Scientist: Which surface of the target, a bacterial CoA-binding protein, does this nanobody cover?

Colleague: A patch of loops and neighbouring helices, with exposed hydrophobic side chains among polar ones. The structures and binding effects we discuss may be plausible, but all are computed rather than measured.

Scientist: Here is the target: MTTQEILTKYNTIAVFGMSGNPTKAAYEVPEFMMKNGYKIIPINLVEKEILGKEVYHSIMEVPDKIEILDVFRPSQEALDVVKQAIERKKAKGDIDVIWLQLGIYNDEAKELAEQNGIEFVQNKCLKIEYNSQIKD

And the starting nanobody: QVQLVQSGGGLVQAGGSLRLSCAASVRISSIDIMGWYRQAPGKQRELVADIQRDGRTFYADSGKGRFTISRDNAKNTVYLQMNRLKPEDTAVYYCHAVTLGGGLHDAWGQGTQVTVSS

The two are predicted to dock like this:
Amino acid sequence: MTTQEILTKYNTIAVFGMSGNPTKAAYEVPEFMMKNGYKIIPINLVEKEILGKEVYHSIMEVPDKIEILDVFRPSQEALDVVKQAIERKKAKGDIDVIWLQLGIYNDEAKELAEQNGIEFVQNKCLKIEYNSQIKD
Amino acid sequence: QVQLVQSGGGLVQAGGSLRLSCAASVRISSIDIMGWYRQAPGKQRELVADIQRDGRTFYADSGKGRFTISRDNAKNTVYLQMNRLKPEDTAVYYCHAVTLGGGLHDAWGQGTQVTVSS
Repeated sequence: MTTQEILTKYNTIAVFGMSGNPTKAAYEVPEFMMKNGYKIIPINLVEKEILGKEVYHSIMEVPDKIEILDVFRPSQEALDVVKQAIERKKAKGDIDVIWLQLGIYNDEAKELAEQNGIEFVQNKCLKIEYNSQIKD
Repeated sequence: QVQLVQSGGGLVQAGGSLRLSCAASVRISSIDIMGWYRQAPGKQRELVADIQRDGRTFYADSGKGRFTISRDNAKNTVYLQMNRLKPEDTAVYYCHAVTLGGGLHDAWGQGTQVTVSS
């Protein structure tokens, strides 16, 4: 699927590695998406609340259906994140897309995700793609 | 804020080479990611290559093995060397810069036409 098709078809975005710091891209990008009608679910190990939303501490703990798993973690962690996403997909039947943000890419993670029926986007910013493919 | 000035496009025969240049108005050591996108008529803008502050590079499949991105911090310039050009490489090429510290900010160059004739 293209990024335009993904952002048109799906609405619920769980953000793995979301930041509570307003000066970080991992805060700003999800905030932008939320203001543009997407449902944002923060996942962060230590934060209690981000953008007035309850923060979950693992992918598996998220009670809502996850359509897009958005990843703000270093490239070397991406394979482990994909493994956690596959575990959740097997258990709950969700996660249609894994999206690695701009500057984050891992071809081994891409291969594993696609072998398990998960669409995979890497090295792209949700905000930049939304502005270029969706807005107006 | 960040201004990007592109140069180096033009018309070239298939199998030829071009080098695109993108000069930034700020020190490129302060820019987290710089690179190029391209847009052919009737197509969506697509990533071609980028380079991170630490020197890590990413290449889209369309140019992998033929294109090389590099930077010169002294000249505040990022280069895309394009070799073995094909008619399919015909597009407007856009320089892109992203800073992540202090919030996400991005800037686009004005675009440079690359035309590859058979």

Numbering runs sequentially along each chain, with no antibody scheme. What does p.Leu100Trp/p.Gly103Asp do in CDR3?

Colleague: The binder's Leu100 only grazes target Thr23 and Ala25, while its Gly103 makes a backbone-to-backbone hydrogen bond with Thr23. The predicted effect is negative. The mutant has no reliable placement, so neither mutation can be singled out, and the starting sequence remains the working design.

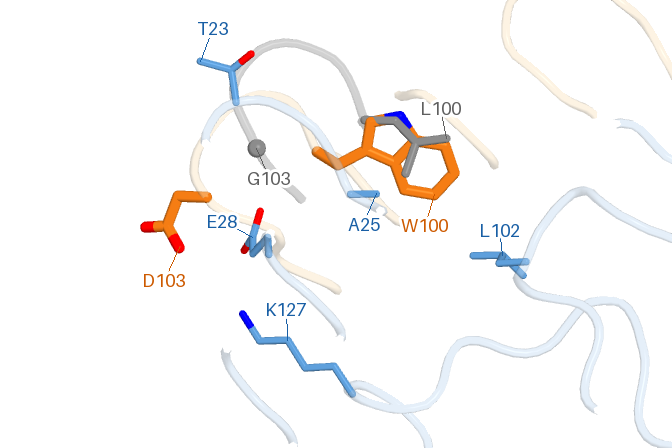
The p.Leu100Trp/p.Gly103Asp sites, with old side chains in gray, new ones in orange, and target residues including Thr23 and Ala25 in blue. The close-ups each come from a single predicted structure, whose polar contacts are dashed; some don't hold up in repeat predictions, and the text doesn't count them.

Scientist: What about p.Ile33Val/p.Leu100Phe? Ile33, in CDR1, rests against target Leu102, and Leu100 has only those glancing contacts.

Colleague: This pair comes out ahead in the prediction and becomes the working design. Val33 and Phe100 both touch target Leu102, although the backbone bond to Thr23 disappears. Enclosing that leucine probably buries more hydrophobic surface, but the two mutations share the credit.

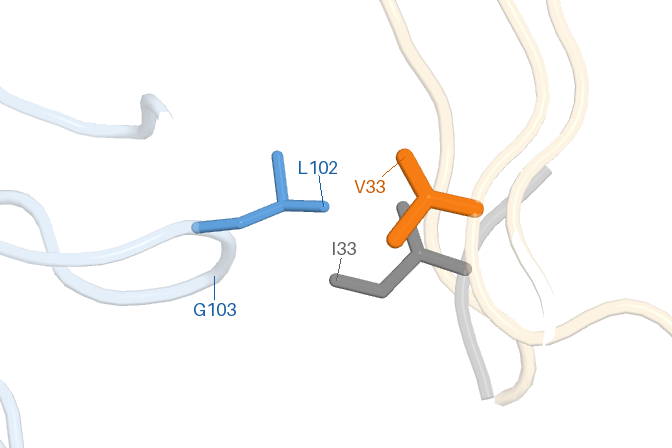
The p.Ile33Val site beside target Leu102 and Gly103.

Scientist: In CDR2, Gln52 lies against the target's Gly103 and hydrogen-bonds to its backbone. How does p.Gln52Phe fare?

Colleague: By the model it is more likely to bind, so Phe52 is carried forward. The ring covers target Gly103 and reaches Tyr105. Glycine leaves room for a flat group to lie close, and that fit seems to outweigh both the lost hydrogen bond and the loss of framework Gln44's packing against target Gln133.

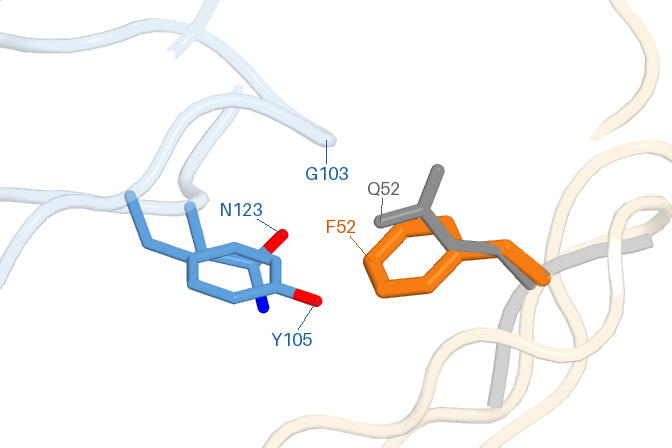
The p.Gln52Phe mutation with target Gly103, Tyr105 and Asn123.

Scientist: And p.Phe52Trp, enlarging the ring that meets target Gly103 and Tyr105?

Colleague: It comes out behind in the prediction, and Phe52 stays. Trp52 touches target Leu102 and Gly103 but loses Tyr105, while the binder's Val33 and Phe100 both leave Leu102. The larger ring may crowd out its neighbours. Gln44 gains contacts with target Thr3 and Gln133, apparently without making up the difference.

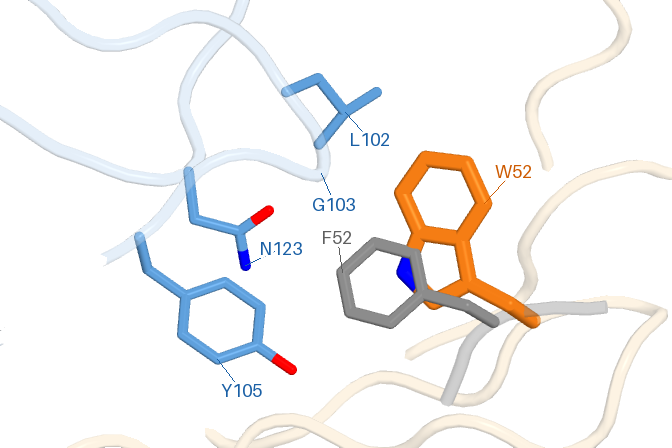
The p.Phe52Trp mutation among target Leu102, Gly103, Tyr105 and Asn123.

Scientist: Phe58, also in CDR2, sits against target Tyr105, Gln122 and Asn123. What happens with p.Phe58Asn?

Colleague: The predicted effect is strongly negative, and the model cannot settle on a binding arrangement. A small amide presumably cannot replace the broad face of a ring, even with polar target residues nearby.

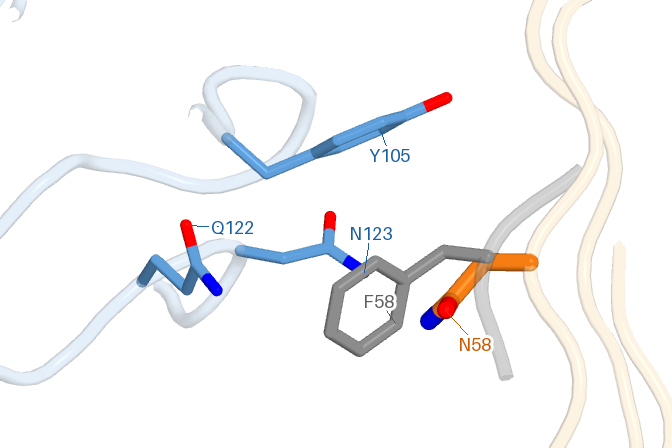
The p.Phe58Asn site with target Tyr105, Gln122 and Asn123.

Scientist: Take p.Asp50Asn/p.Leu104Glu. Asp50 in CDR2 hydrogen-bonds to target Asn123. Leu104 in CDR3 leans on target Ile128 and bonds to Glu28 through its backbone.

Colleague: That mutant is far less likely to bind, by the model. Asn50 keeps the hydrogen bond and Phe100 picks up target Ala25, but Glu104 holds no lasting contact. I suspect the glutamate, which replaces a hydrophobic group with a negative charge near target Glu28, though this pair alone cannot show that.

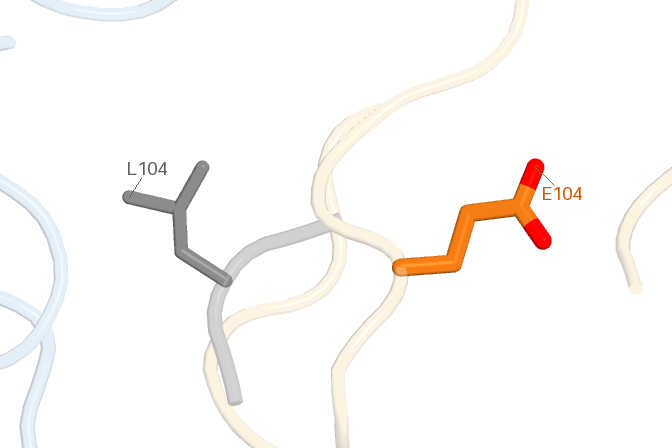
The p.Leu104Glu site, with the old binder laid onto the new pose and no target residue near enough to draw.

Scientist: The binder's own Gly103 now just brushes target Glu28. What does p.Gly103Arg give?

Colleague: The predicted effect is neutral, and the working design keeps glycine. Arginine could in principle pair with the glutamate, but it too makes only marginal contact. An opposite charge nearby does not guarantee a salt bridge.

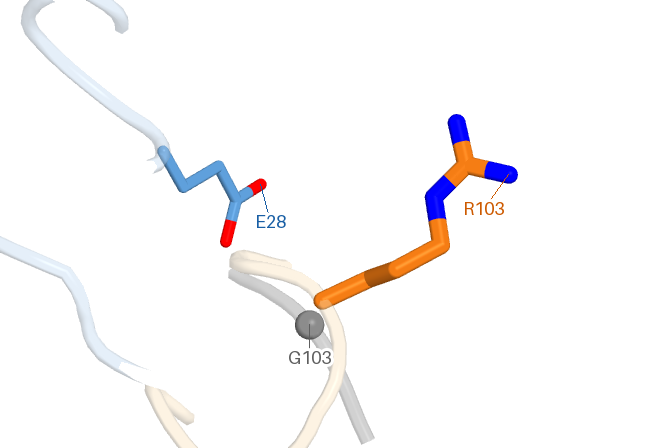
The binder's p.Gly103Arg mutation near target Glu28.

Scientist: How about p.Phe100Met/p.Asp106Gly? In CDR3, Phe100 contacts target Leu102, and Asp106 contacts target Ile128.

Colleague: It falls far behind in the prediction, with no dependable pose. Losing the ring could loosen the cover over Leu102, and glycine could make the loop floppier, but their effects cannot be separated.

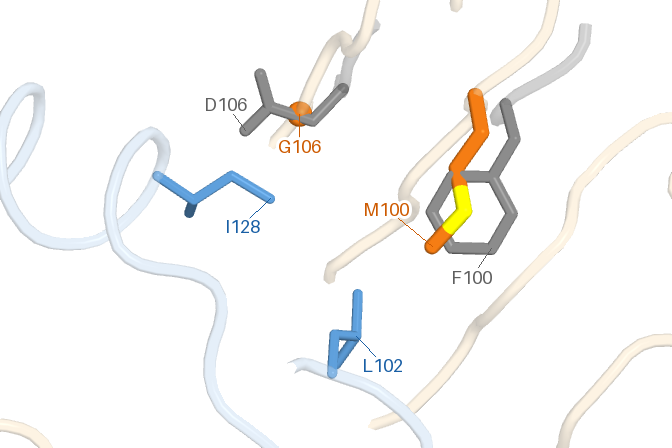
The p.Phe100Met/p.Asp106Gly sites with target Leu102 and Ile128.

Scientist: Suppose Leu104, with its Ile128 contact and backbone bond to Glu28 on the target, undergoes p.Leu104Met.

Colleague: The model rates it less likely to bind, so leucine stays. Met104 preserves both interactions and also reaches target Val29 and Cys125, so the contacts do not explain the result. Perhaps the more flexible chain costs more to hold in place.

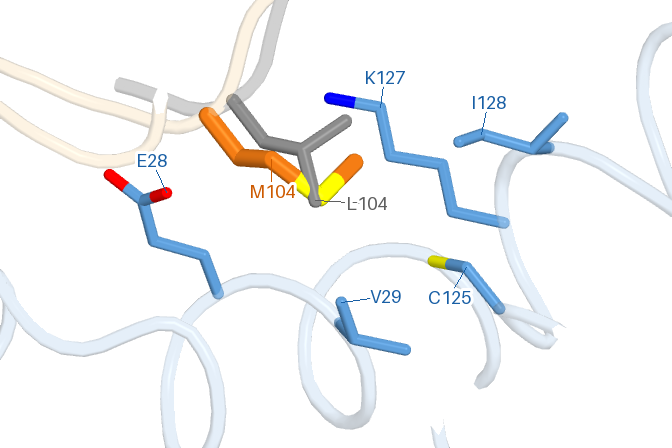
The p.Leu104Met mutation with target Glu28, Val29, Cys125, Lys127 and Ile128.

Scientist: In the working design, CDR2's Arg56 hydrogen-bonds to the backbone of target Gly103. What of p.Arg56His?

Colleague: Its predicted effect is negative. His56 instead lies against target Tyr105 and hydrogen-bonds to it, while Phe100 loses target Leu102. Arginine's reach to the backbone may help seat the binder in a way the shorter histidine cannot.

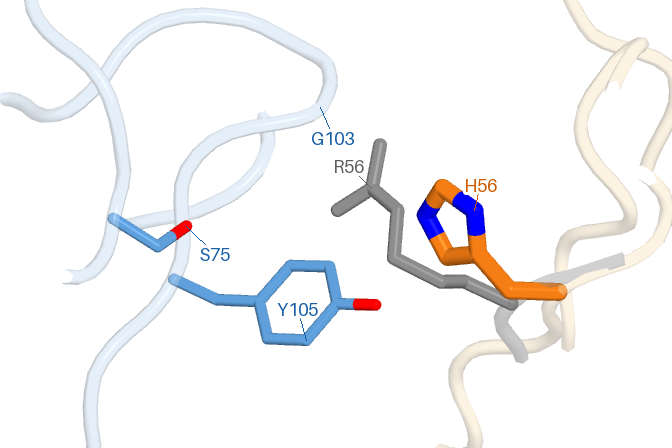
The p.Arg56His mutation with target Ser75, Gly103 and Tyr105.

Scientist: With p.Leu104Asn, an amide of similar size replaces the leucine that meets target Ile128 and Glu28. What is the result?

Colleague: The mutant comes out well behind in the prediction, and its position on the target is uncertain. Matching size seems insufficient where the side chain faces a hydrophobic partner.

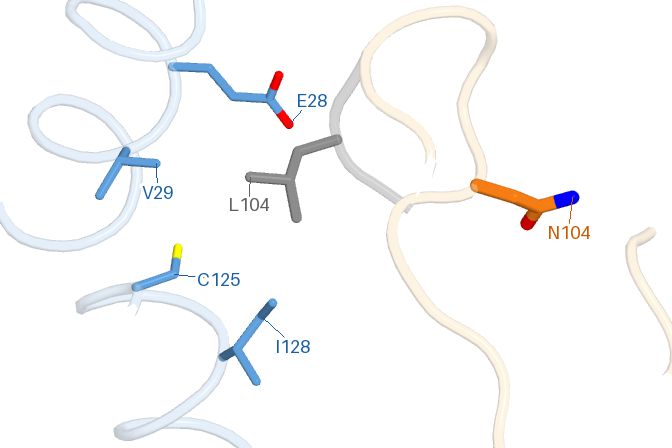
The p.Leu104Asn mutant laid onto the earlier design's pose, near target Glu28, Val29, Cys125 and Ile128.

Scientist: And p.Phe58Ile, at the ring touching target Tyr105, Gln122 and Asn123?

Colleague: Binding is much less likely by the model, which finds no convincing pose. Isoleucine is hydrophobic but branched and compact. Taken with the asparagine result, this suggests that the site needs a broad, flat surface.

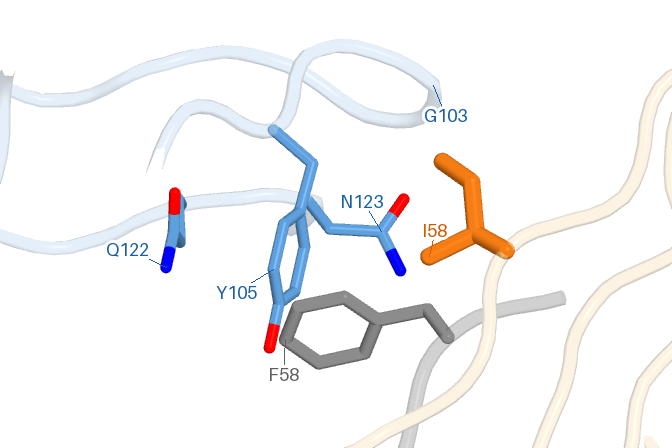
The p.Phe58Ile site with target Gly103, Tyr105, Gln122 and Asn123.

Scientist: What about p.Asp50Val/p.Phe58Asn? Both original residues contact target Asn123, and Phe58 also meets Tyr105 and Gln122.

Colleague: The predicted effect is sharply negative, with no trustworthy arrangement. Valine cannot make aspartate's side-chain hydrogen bond, but p.Phe58Asn is already very damaging alone, so we learn little about position 50.

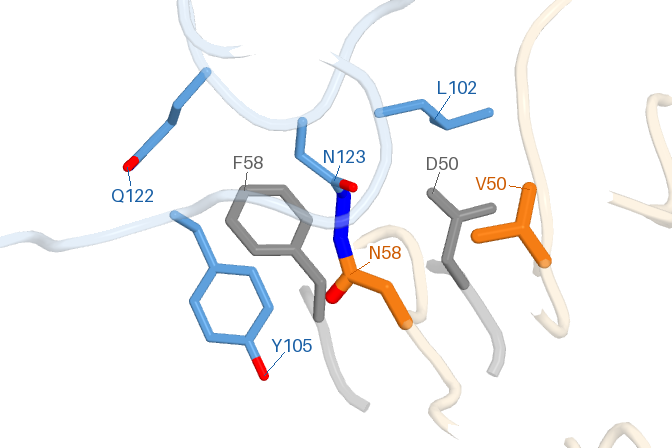
The p.Asp50Val/p.Phe58Asn sites with target Leu102, Tyr105, Gln122 and Asn123.

Scientist: How does p.Phe58Trp compare, given phenylalanine's contacts with target Tyr105, Gln122 and Asn123?

Colleague: It comes out ahead in the prediction, and Trp58 joins the working design. It keeps Tyr105 and Asn123 while giving up Gln122. Elsewhere, Gln44 gains hydrogen bonds to target Thr3 and the Gln4 backbone, and settles against Gln133. The wider ring may fit this surface better and subtly reseat the binder.

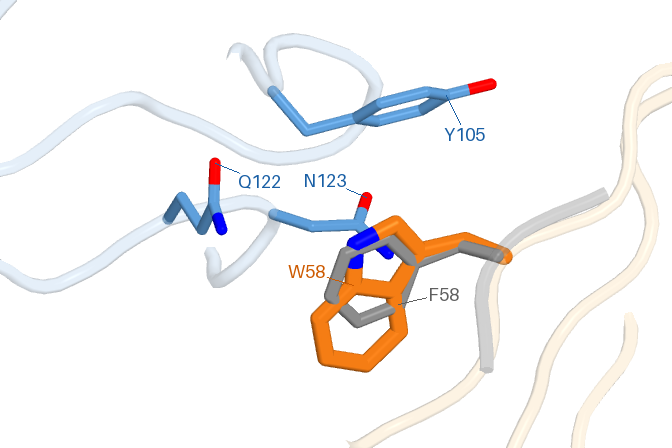
The p.Phe58Trp mutation with target Tyr105, Gln122 and Asn123.

Scientist: Now p.Leu104Glu by itself, where leucine still touches target Ile128 and its backbone bonds to Glu28?

Colleague: The predicted effect is heavily negative, and no clear pose emerges. Glutamate alone is thus enough for a large setback, which supports suspecting it in the earlier pair. Repulsion from target Glu28 may add to the lost hydrophobic contact.

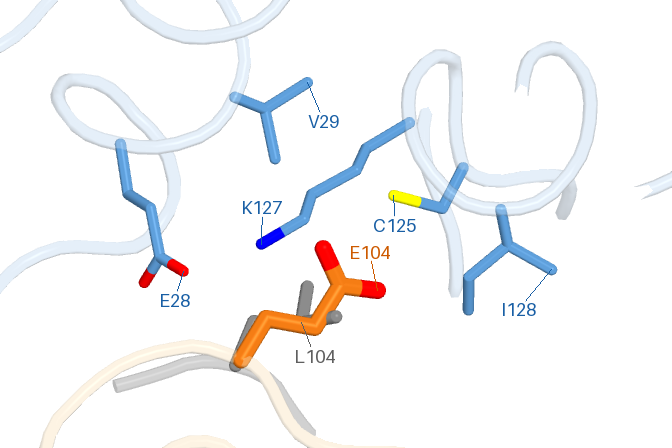
The p.Leu104Glu mutant laid onto the earlier design's pose, near target Glu28, Lys127 and Ile128.

Scientist: Consider p.Asp50Gly/p.Phe52Leu. Asp50 bonds to target Asn123, and Phe52 covers target Gly103 and Tyr105.

Colleague: This mutant trails by a wide margin in the prediction and cannot be placed with confidence. It removes a hydrogen-bonding side chain and a flat ring together, and either loss could be responsible.

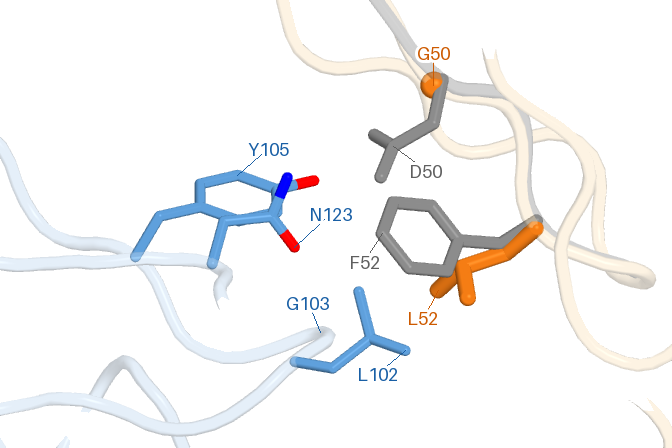
The p.Asp50Gly/p.Phe52Leu mutant laid onto the earlier design's pose, with target Leu102, Gly103, Tyr105 and Asn123.

Scientist: What does p.Leu104Ser do to leucine's contacts with target Ile128 and Glu28?

Colleague: By the model, the mutant is far less likely to bind. Ser104 keeps the backbone bond to Glu28, adds another to target Lys127, and offers its hydroxyl to Glu28. Yet the Ile128 contact goes, as does Gln44's bond to target Gln4. Extra hydrogen bonds, which must compete with water, apparently cannot replace hydrophobic burial here.

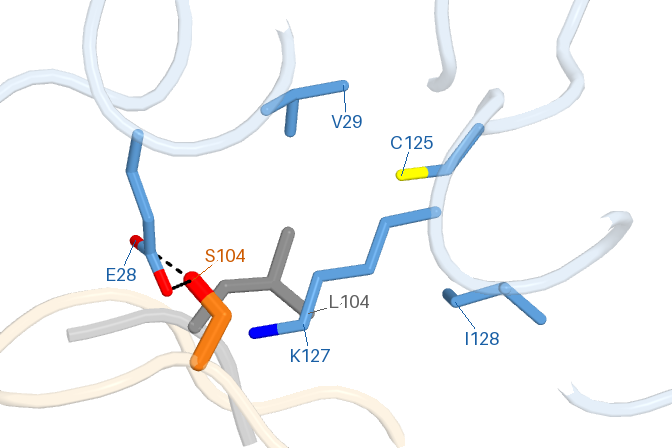
The p.Leu104Ser mutation with target Glu28, Lys127 and Ile128.

Scientist: And p.Leu104Gln, for that same leucine beside target Ile128 and Glu28?

Colleague: It lands far behind in the prediction. Gln104 retains the backbone bond to Glu28 but misses Ile128, and Gln44 again loses its bond to target Gln4. Since neutral polar residues also fare badly, charge is unlikely to be the whole problem at this position.

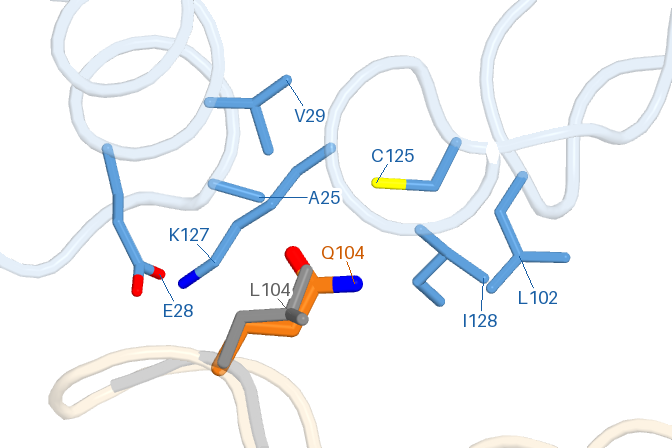
The p.Leu104Gln mutation with surrounding target residues, including Glu28, Val29 and Ile128.

Scientist: Which design is best overall?

Colleague: The one carrying p.Ile33Val/p.Gln52Phe/p.Phe58Trp/p.Leu100Phe. It is far ahead of the start in the prediction, with a confidently modelled interface.

Its sequence is: QVQLVQSGGGLVQAGGSLRLSCAASVRISSIDVMGWYRQAPGKQRELVADIFRDGRTWYADSGKGRFTISRDNAKNTVYLQMNRLKPEDTAVYYCHAVTFGGGLHDAWGQGTQVTVSS

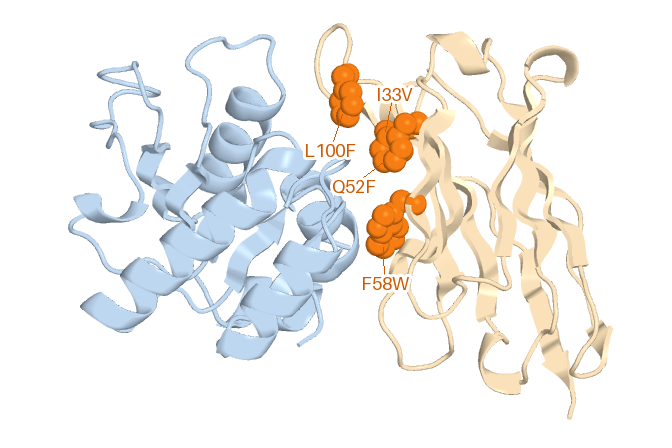
The whole final complex, with the target in pale blue, the binder in pale orange, and side chains that differ from the start as orange spheres.

Scientist: So what does this target want from a binder?

Colleague: The predictions favor hydrophobic cover for target Leu102, supplied by the binder's Val33, Val98 and Phe100. Around target Tyr105 they favor aromatic rings sized to each site: phenylalanine at binder position 52 and tryptophan at 58. At binder position 104 they favor leucine, which joins His96, Val98 and Asp106 against target Ile128 while its backbone bonds to Glu28.

Polar contacts complete the interface. Binder Arg56 bonds to the target's Gly103 backbone, and Asp50 to Asn123, although Asp50 is never changed alone. From the framework, Gln44 bonds to target Thr3 and Gln4, the Arg45 backbone bonds to Gln133, and Lys64 forms a salt bridge with Asp107.

The predictions argue most strongly against polar or acidic side chains at binder position 104 and against losing the ring at 58. They also disfavor tryptophan at 52, histidine at 56 and methionine at 104, each of which makes new contacts yet leaves the design behind.